# Designing a minibinder for a Rhodococcus restriction endonuclease

The target is a restriction endonuclease from an unclassified Rhodococcus, possibly just one domain of it.

Target sequence: MGAKPKTIQSYREAELNAVRQIVELGRADVKATPIGADYGIDLVGDNLIGQVKWQVAKISRPALQRLFGSRGAHAHLMLFFSKSEYTLQAVAYADSVGMCLFLYDKVGTLRPANPLAAEFFTGLKKAKGDERRAADERRAAKLEKHRQKMLAQHRAEDEHQLKSQSGELDT

Starting binder: MITEEEYLFKVEPLAVTYKDDPELLKKFKEYQKKQFEENKEEVNKAPKVIDLMLKYQQEFEKENGLPPDDY

The predicted pose of the binder on its target:
């Protein structure tokens, strides 16, 4: 009847929304960190960490530096998600360290906030489309194989019947 | 508990801020090393060393006349 509002109403919902959308784009390895786990990292994946901020104040450079400092010795792809805009210094820092910045609206729709995030977002969408196309091609190939097998059986049955009828005529 | 080597390694993510200004970068790293040496008890008691290091970075930037991050 009326539309059901699906707005983000908590910090945890914002975290889960970010995870869900990244997973839906093809990074099925990404998971939210447990409640009470390592603070400052809200999502993890294979060589990937991220943080989600649900706040009114703009995201300043120190917030991004905390995420970068938390990534440890391994090279991690870093994703940052915010309800509010980023300061100019924050964006410059993200670009210099290779951090993907995203914004999300009240219903959780992501949009990239820097060029690297745009490339990541576009790249995931392309990869997902390629995977779907490849899966469709595999499915079609399996169906064609089956069809050819059935046709071969039908031809073999027809030949068997013809030989049986021919044998009878040869008496 | 944190060693000087570990502390200085953790400075690198903050130091990237000054990568295009070698003089400022050098000053920043020296400043952070000085804060570690002079404040070892505070560093070892800090629940999150990164927050303390960011505080030192803010102080460094004030002392060197750098603009605040507020826009």
């Amino acid at each position: 009847m009326g539309a059901k509002p699906k707005t983000i109403q908590s910090y945890r919902e914002a975290e889960l929304n970010a995870v869900r959308q990244i997973v839906e784009l093809g990074r099925a390895d990404v998971k939210a960190t447990p409640i009470g786990a390592d603070y400052g990292i809200d999502l993890v994946g294979d060589n990937l960490i991220g943080q989600v901020k649900w706040q009114v104040a703009k995201i300043s450079r120190p917030a991004l530096q905390r995420l970068f400092g938390s990534r440890g010795a391994h090279a991690h792809l870093m994703l940052f998600f915010s309800k509010s805009e980023y300061t100019l210094q924050a964006v410059a820092y993200a670009d210099s360290v290779g951090m993907c910045l995203f914004l999300y609206d009240k219903v959780g729709t992501l949009r990239p906030a820097n060029p690297l995030a745009a490339e990541f977002f576009t790249g995931l969408k392309k990869a997902k489309g390629d995977e779907r196309r490849a899966a469709d091609e595999r499915r079609a190939a399996k169906l064609e194989k089956h069809r050819q097998k059935m046709l071969a059986q039908h031809r073999a049955e027809d030949e068997h019947q013809l030989k049986s009828q021919s044998g009878e005529l040869d008496t | 508990m944190i060693t000087e080597e570990e502390y200085l390694f953790k400075v690198e993510p903050l130091a990237v801020t000054y990568k295009d200004d070698p003089e400022l970068l050098k000053k920043f790293k020296e400043y952070q090393k000085k804060q570690f040496e002079e404040n070892k008890e505070e560093v070892n008691k800090a629940p999150k060393v990164i927050d303390l290091m960011l505080k030192y970075q803010q102080e460094f930037e004030k002392e060197n006349g750098l603009p605040p991050d507020d826009y």

Every structure and binding outcome here is computed, and none has been measured.

## 1. Mutant P13F

Does binding rise after the replacement P13F in the starting binder?

Prediction: No, it falls.

P13, in the binder's first helix, rests against target F68 and G69, and its backbone hydrogen-bonds to target Y93. The mutant cannot be placed reliably on the target. Glycine lets a partner approach closely, so a spot that suits proline's compact ring may be too tight for phenylalanine.

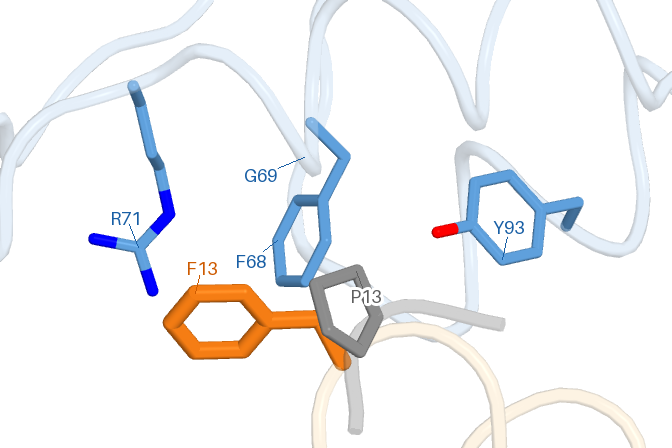
P13F near target F68, G69, R71 and Y93, with the old side chain gray, the new one orange and target residues blue. Here and below, any dashes link polar atoms that lie close in one sampled model; the discussion ignores those that don't recur across predictions.

## 2. Mutant P13N/L54F

Does P13N/L54F leave binding unchanged?

Prediction: No, binding goes down sharply.

Binder L54, in the third helix, lies against target P62, Q65 and R66. This mutant enlarges it while putting a polar amide beside target F68, and no dependable complex emerges. Either replacement could be responsible. The starting binder remains the current lead.

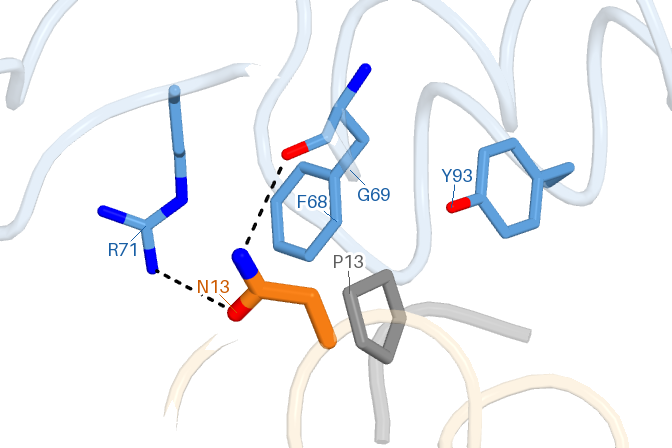
P13N beside target F68, G69, R71 and Y93.

## 3. Mutant I50L/D51E

Does I50L/D51E raise, lower or preserve binding?

Prediction: It raises binding.

Both positions are in the binder's third helix, facing target R66. I50 touches that arginine, while L50 also reaches target G69. E51 keeps the salt bridge that D51 makes and, being one carbon longer, also lies against R66. Elsewhere, binder K19 gains a hydrogen bond to the backbone of target S96.

Leucine and glutamate also tend to favor helices more than the residues they replace. Neither can be credited alone, and both carry forward in the current lead.

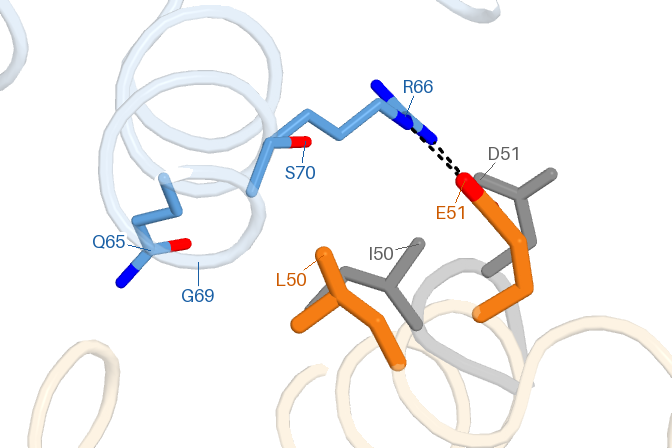
I50L/D51E with target Q65, R66, G69 and S70.

## 4. Mutant V16M/T17I

What does V16M/T17I do to binding?

Prediction: It weakens binding greatly.

In the current lead's first helix, V16 sits against target Y93 and V97, while T17 touches target R61 and hydrogen-bonds to target Q65. The mutant has no trustworthy bound position. Methionine may be too long for valine's niche, or isoleucine may suit position 17 poorly, but the pair does not separate these possibilities.

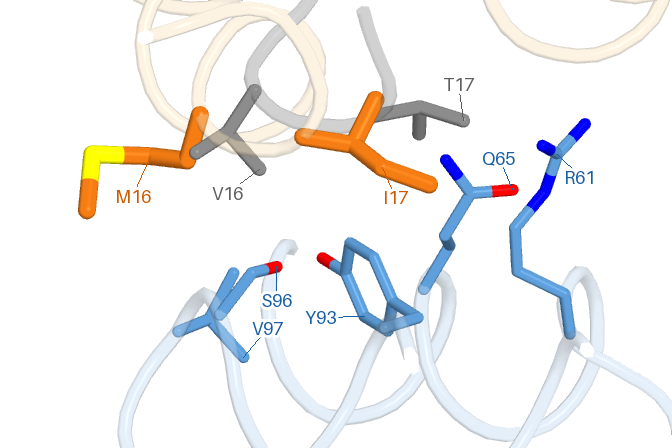
V16M/T17I among target R61, Q65, Y93, S96 and V97.

## 5. Mutant L50P/E61Q

Is the L50P/E61Q mutant a stronger binder?

Prediction: No, it is a much weaker one.

The model finds no convincing complex. Proline may distort the third helix where binder L50 meets target R66 and G69. Farther along that helix, glutamine removes the charge behind binder E61's salt bridge to target R61. Either change could account for the loss.

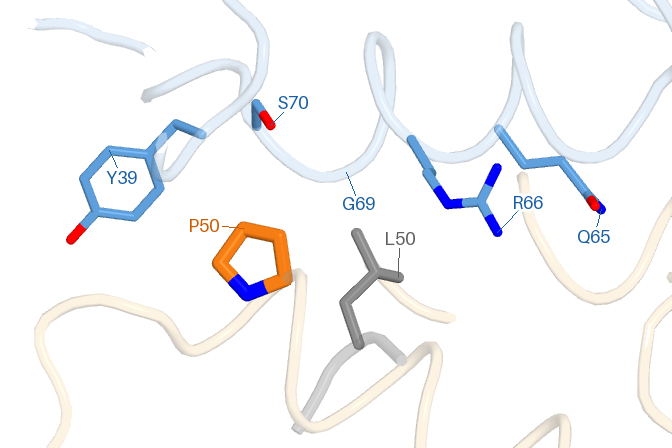
L50P with target Y39, Q65, R66, G69 and S70.

## 6. Mutant E51R

What happens to binding with E51R?

Prediction: It gets much weaker.

Binder E51 pairs its negative charge with target R66. Arginine instead sets two positive groups side by side, and the mutant's placement becomes uncertain. The likely cause is the loss of the salt bridge, compounded by repulsion.

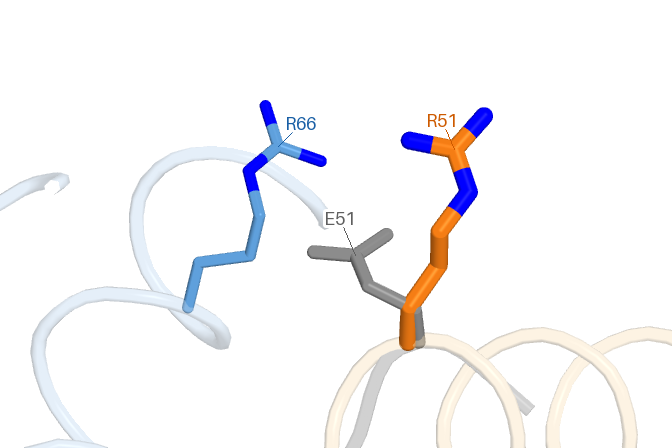
E51R next to target R66.

## 7. Mutant L54F

Does binding rise after L54F alone?

Prediction: No, it falls.

In the current lead, L54 contacts target Q65 and R66. Phenylalanine keeps these and adds target P62, while binder D69 gains a backbone hydrogen bond to target Q89. However, binder E51 no longer nestles against R66. The larger ring may disturb the fit around that arginine, at a cost the added contacts do not repay.

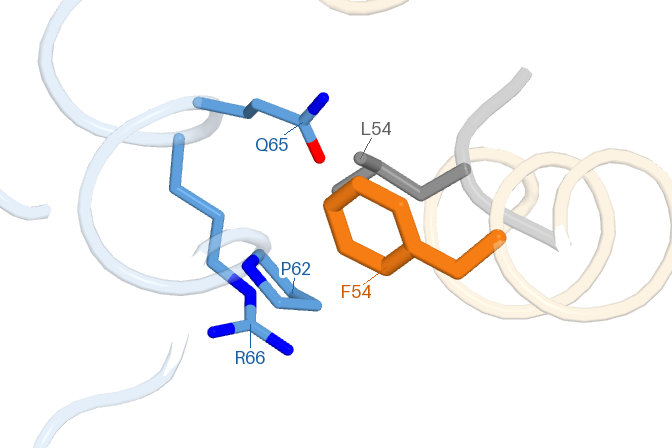
L54F against target P62, Q65 and R66.

## 8. Mutant P13L

Does P13L leave binding unchanged?

Prediction: No, binding drops steeply.

Leucine keeps binder position 13 nonpolar, yet no reliable arrangement on the target results. Together with P13F, this suggests that hydrophobicity is not enough beside target F68 and G69. Proline's small size, or the shape it gives the backbone near target Y93, probably matters.

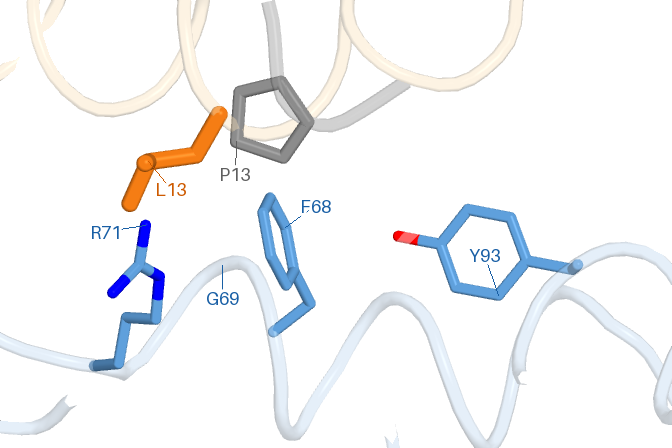
P13L near target F68, G69, R71 and Y93.

## 9. Mutant Y71P

Does Y71P raise, lower or preserve binding?

Prediction: It roughly preserves binding.

Y71, the binder's last residue, lies in a loop and makes a backbone-to-backbone hydrogen bond with target L88. Proline loses that bond and only grazes target K58 and T87. The tip of the tail therefore seems to contribute little. The current lead keeps Y71.

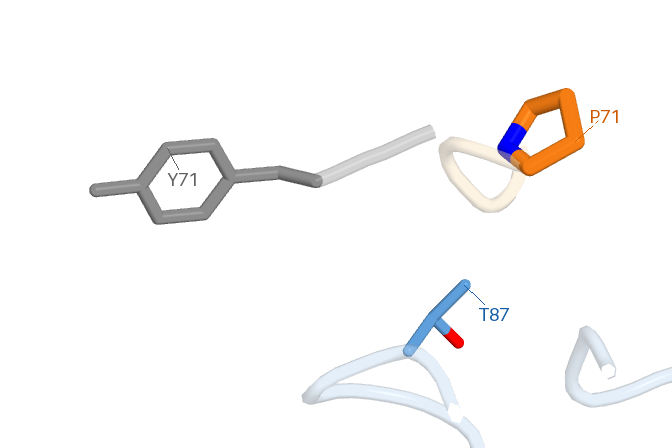
Y71P near target T87, with the old binder laid onto the new pose.

## 10. Mutant E51F

What does E51F do to binding?

Prediction: It weakens binding severely.

An aromatic ring can stack against arginine, but this mutant settles into no credible complex. As with E51R, the binder gives up its salt bridge to target R66. Since phenylalanine is neutral, repulsion is apparently not needed to explain a loss here.

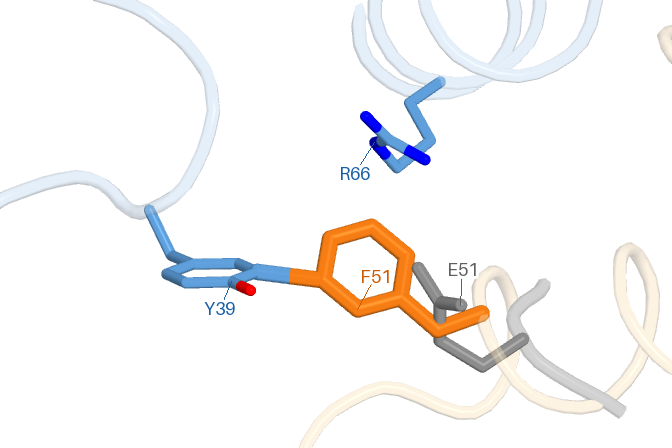
E51F with target Y39 and R66.

## 11. Mutant Q57Y

Is the Q57Y mutant a stronger binder?

Prediction: No, it is far weaker.

Q57, in the binder's third helix, hydrogen-bonds to target Q65. With tyrosine, the model cannot position the binder with any certainty. Tyrosine can form hydrogen bonds too, but its hydroxyl sits at the end of a rigid ring and probably cannot reproduce the amide's geometry.

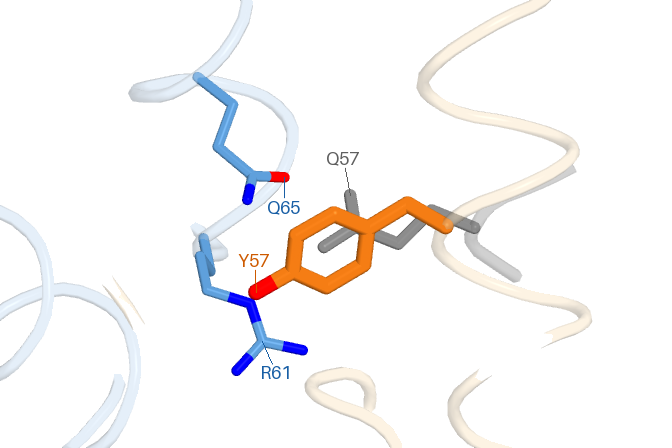
Q57Y beside target R61 and Q65.

## 12. Mutant L14T

What happens to binding with L14T?

Prediction: It improves greatly.

L14, in the binder's first helix, presses against target Q65, whereas the smaller threonine hardly reaches it. The gains appear next door: binder E12 now contacts target F68, and the backbone of binder P13 hydrogen-bonds to Q65. Binder T17 loses its own hydrogen bond to Q65.

Removing leucine's bulk may let the helix settle more favorably around this glutamine. The mutant becomes the current lead.

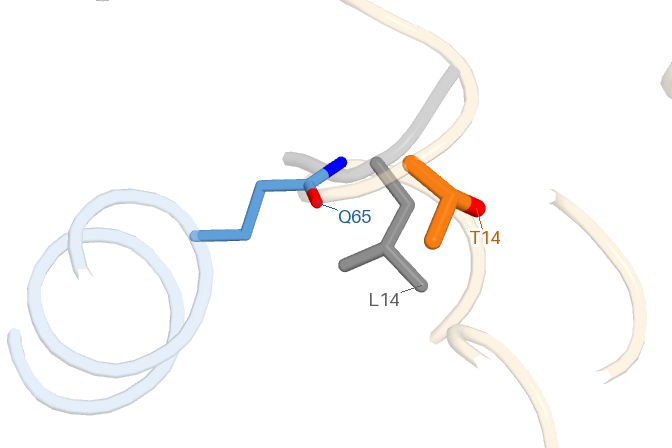
L14T next to target Q65.

## 13. Mutant E51L

Does binding rise after E51L?

Prediction: No, it falls a long way.

Binder L51 still lies against target R66 but cannot form a salt bridge. With the packing retained and the charge removed, this is the clearest sign that position 51 needs an acid. That reading also fits E51R and E51F.

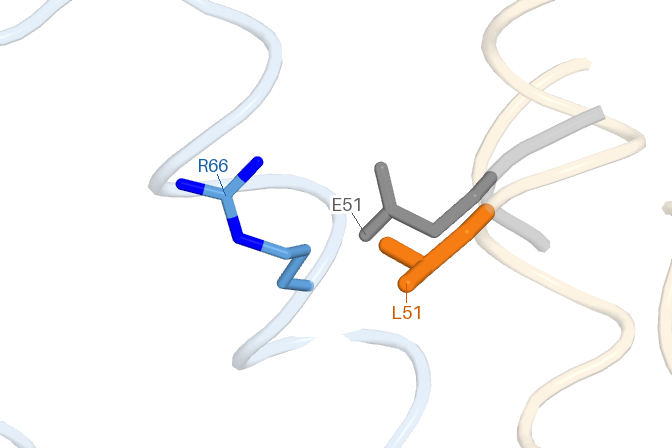
E51L next to target R66.

## 14. Mutant T17W

Does T17W leave binding unchanged?

Prediction: No, binding goes up.

In the current lead, T17 touches only target R61. Tryptophan keeps that contact and spreads onto target Q89, A92 and Y93, its broad ring apparently covering surface that threonine cannot reach. The binder's tail adjusts: D69 trades packing against target R61 for target T87, and Y71 loses its backbone bond to target L88, which Y71P already suggests is dispensable. W17 joins the current lead.

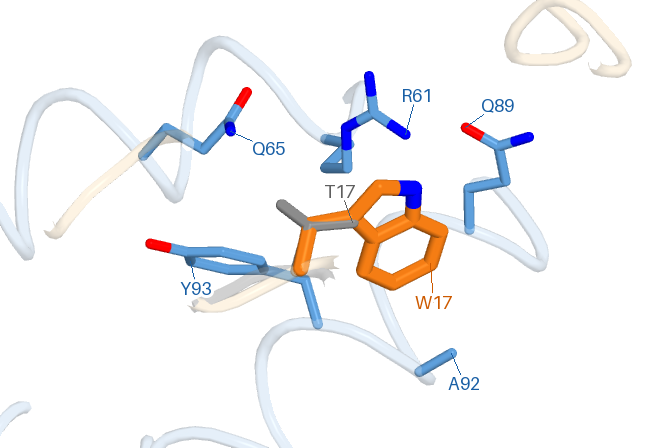
T17W among target R61, Q65, Q89, A92 and Y93.

## 15. Mutant Q57L

Does Q57L raise, lower or preserve binding?

Prediction: It lowers binding substantially.

Leucine is close to glutamine in size, but its side chain cannot hydrogen-bond to target Q65, and the modelled complex is unreliable. Taken with Q57Y, this suggests that binder position 57 needs a correctly placed polar group.

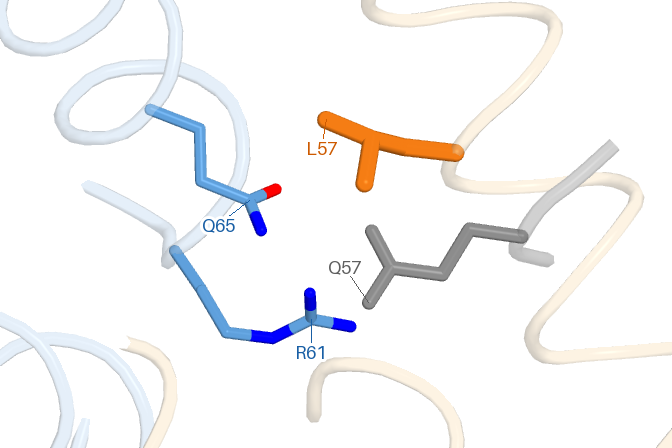
Q57L beside target R61 and Q65.

## 16. Mutant L54V/Y71W

What does L54V/Y71W do to binding?

Prediction: It weakens binding drastically.

Binder L54 covers target P62, Q65 and R66, while binder Y71 by now only brushes target K58 and T87. The mutant yields no well-defined complex. Shorter, branched valine may leave a gap or destabilize the helix. The tolerance of Y71P makes L54V the likelier cause, although tryptophan's bulk could also interfere.

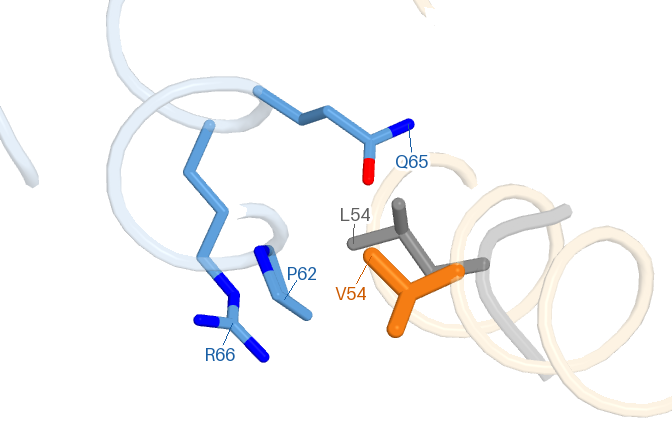
L54V against target P62, Q65 and R66.

## What this target wants from a binder

The best design is the mutant from trial 14, which carries L14T/T17W/I50L/D51E. It is predicted to bind far better than the starting binder, with a confidently modelled interface.

Final binder: MITEEEYLFKVEPTAVWYKDDPELLKKFKEYQKKQFEENKEEVNKAPKVLELMLKYQQEFEKENGLPPDDY

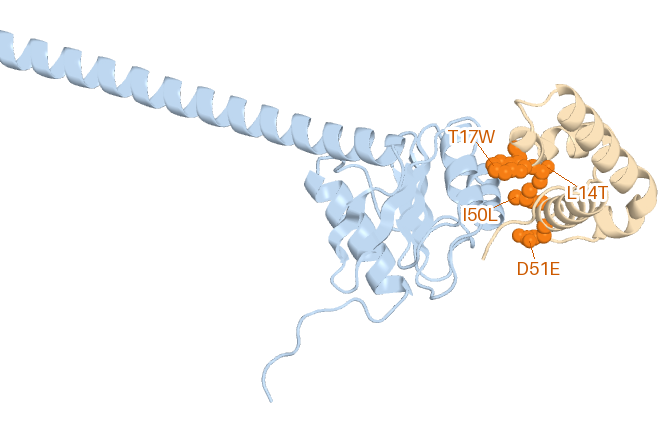
The whole final complex, with the target pale blue, the binder pale orange and side chains that differ from the start as orange spheres.

The predictions favor specific polar partners for the target helix bearing R61, Q65 and R66. On the binder's third helix, that means glutamate at 51 for R66 and glutamine at 57 for Q65. Binder E61 pairs with target R61, though it is never tested alone. Leucines at binder positions 50 and 54 supply packing around R66.

On the binder's first helix, the predictions favor matching size to the available space: compact proline at 13 against target F68 and G69, small threonine at 14 beside Q65, and broad tryptophan at 17 across R61, Q89, A92 and Y93. Binder V16 covers target Y93 and V97. Binder E12, which forms a salt bridge with target R71, and binder K19 and D69 add peripheral contacts whose importance is untested, while the binder's last residue appears to matter little.

The predictions disfavor neutral or positive side chains at binder position 51, leucine or tyrosine at 57, and extra bulk at 13 or 54. V16M, T17I, L50P and L54V also fare badly in the models, but only in pairs, so their individual effects remain uncertain.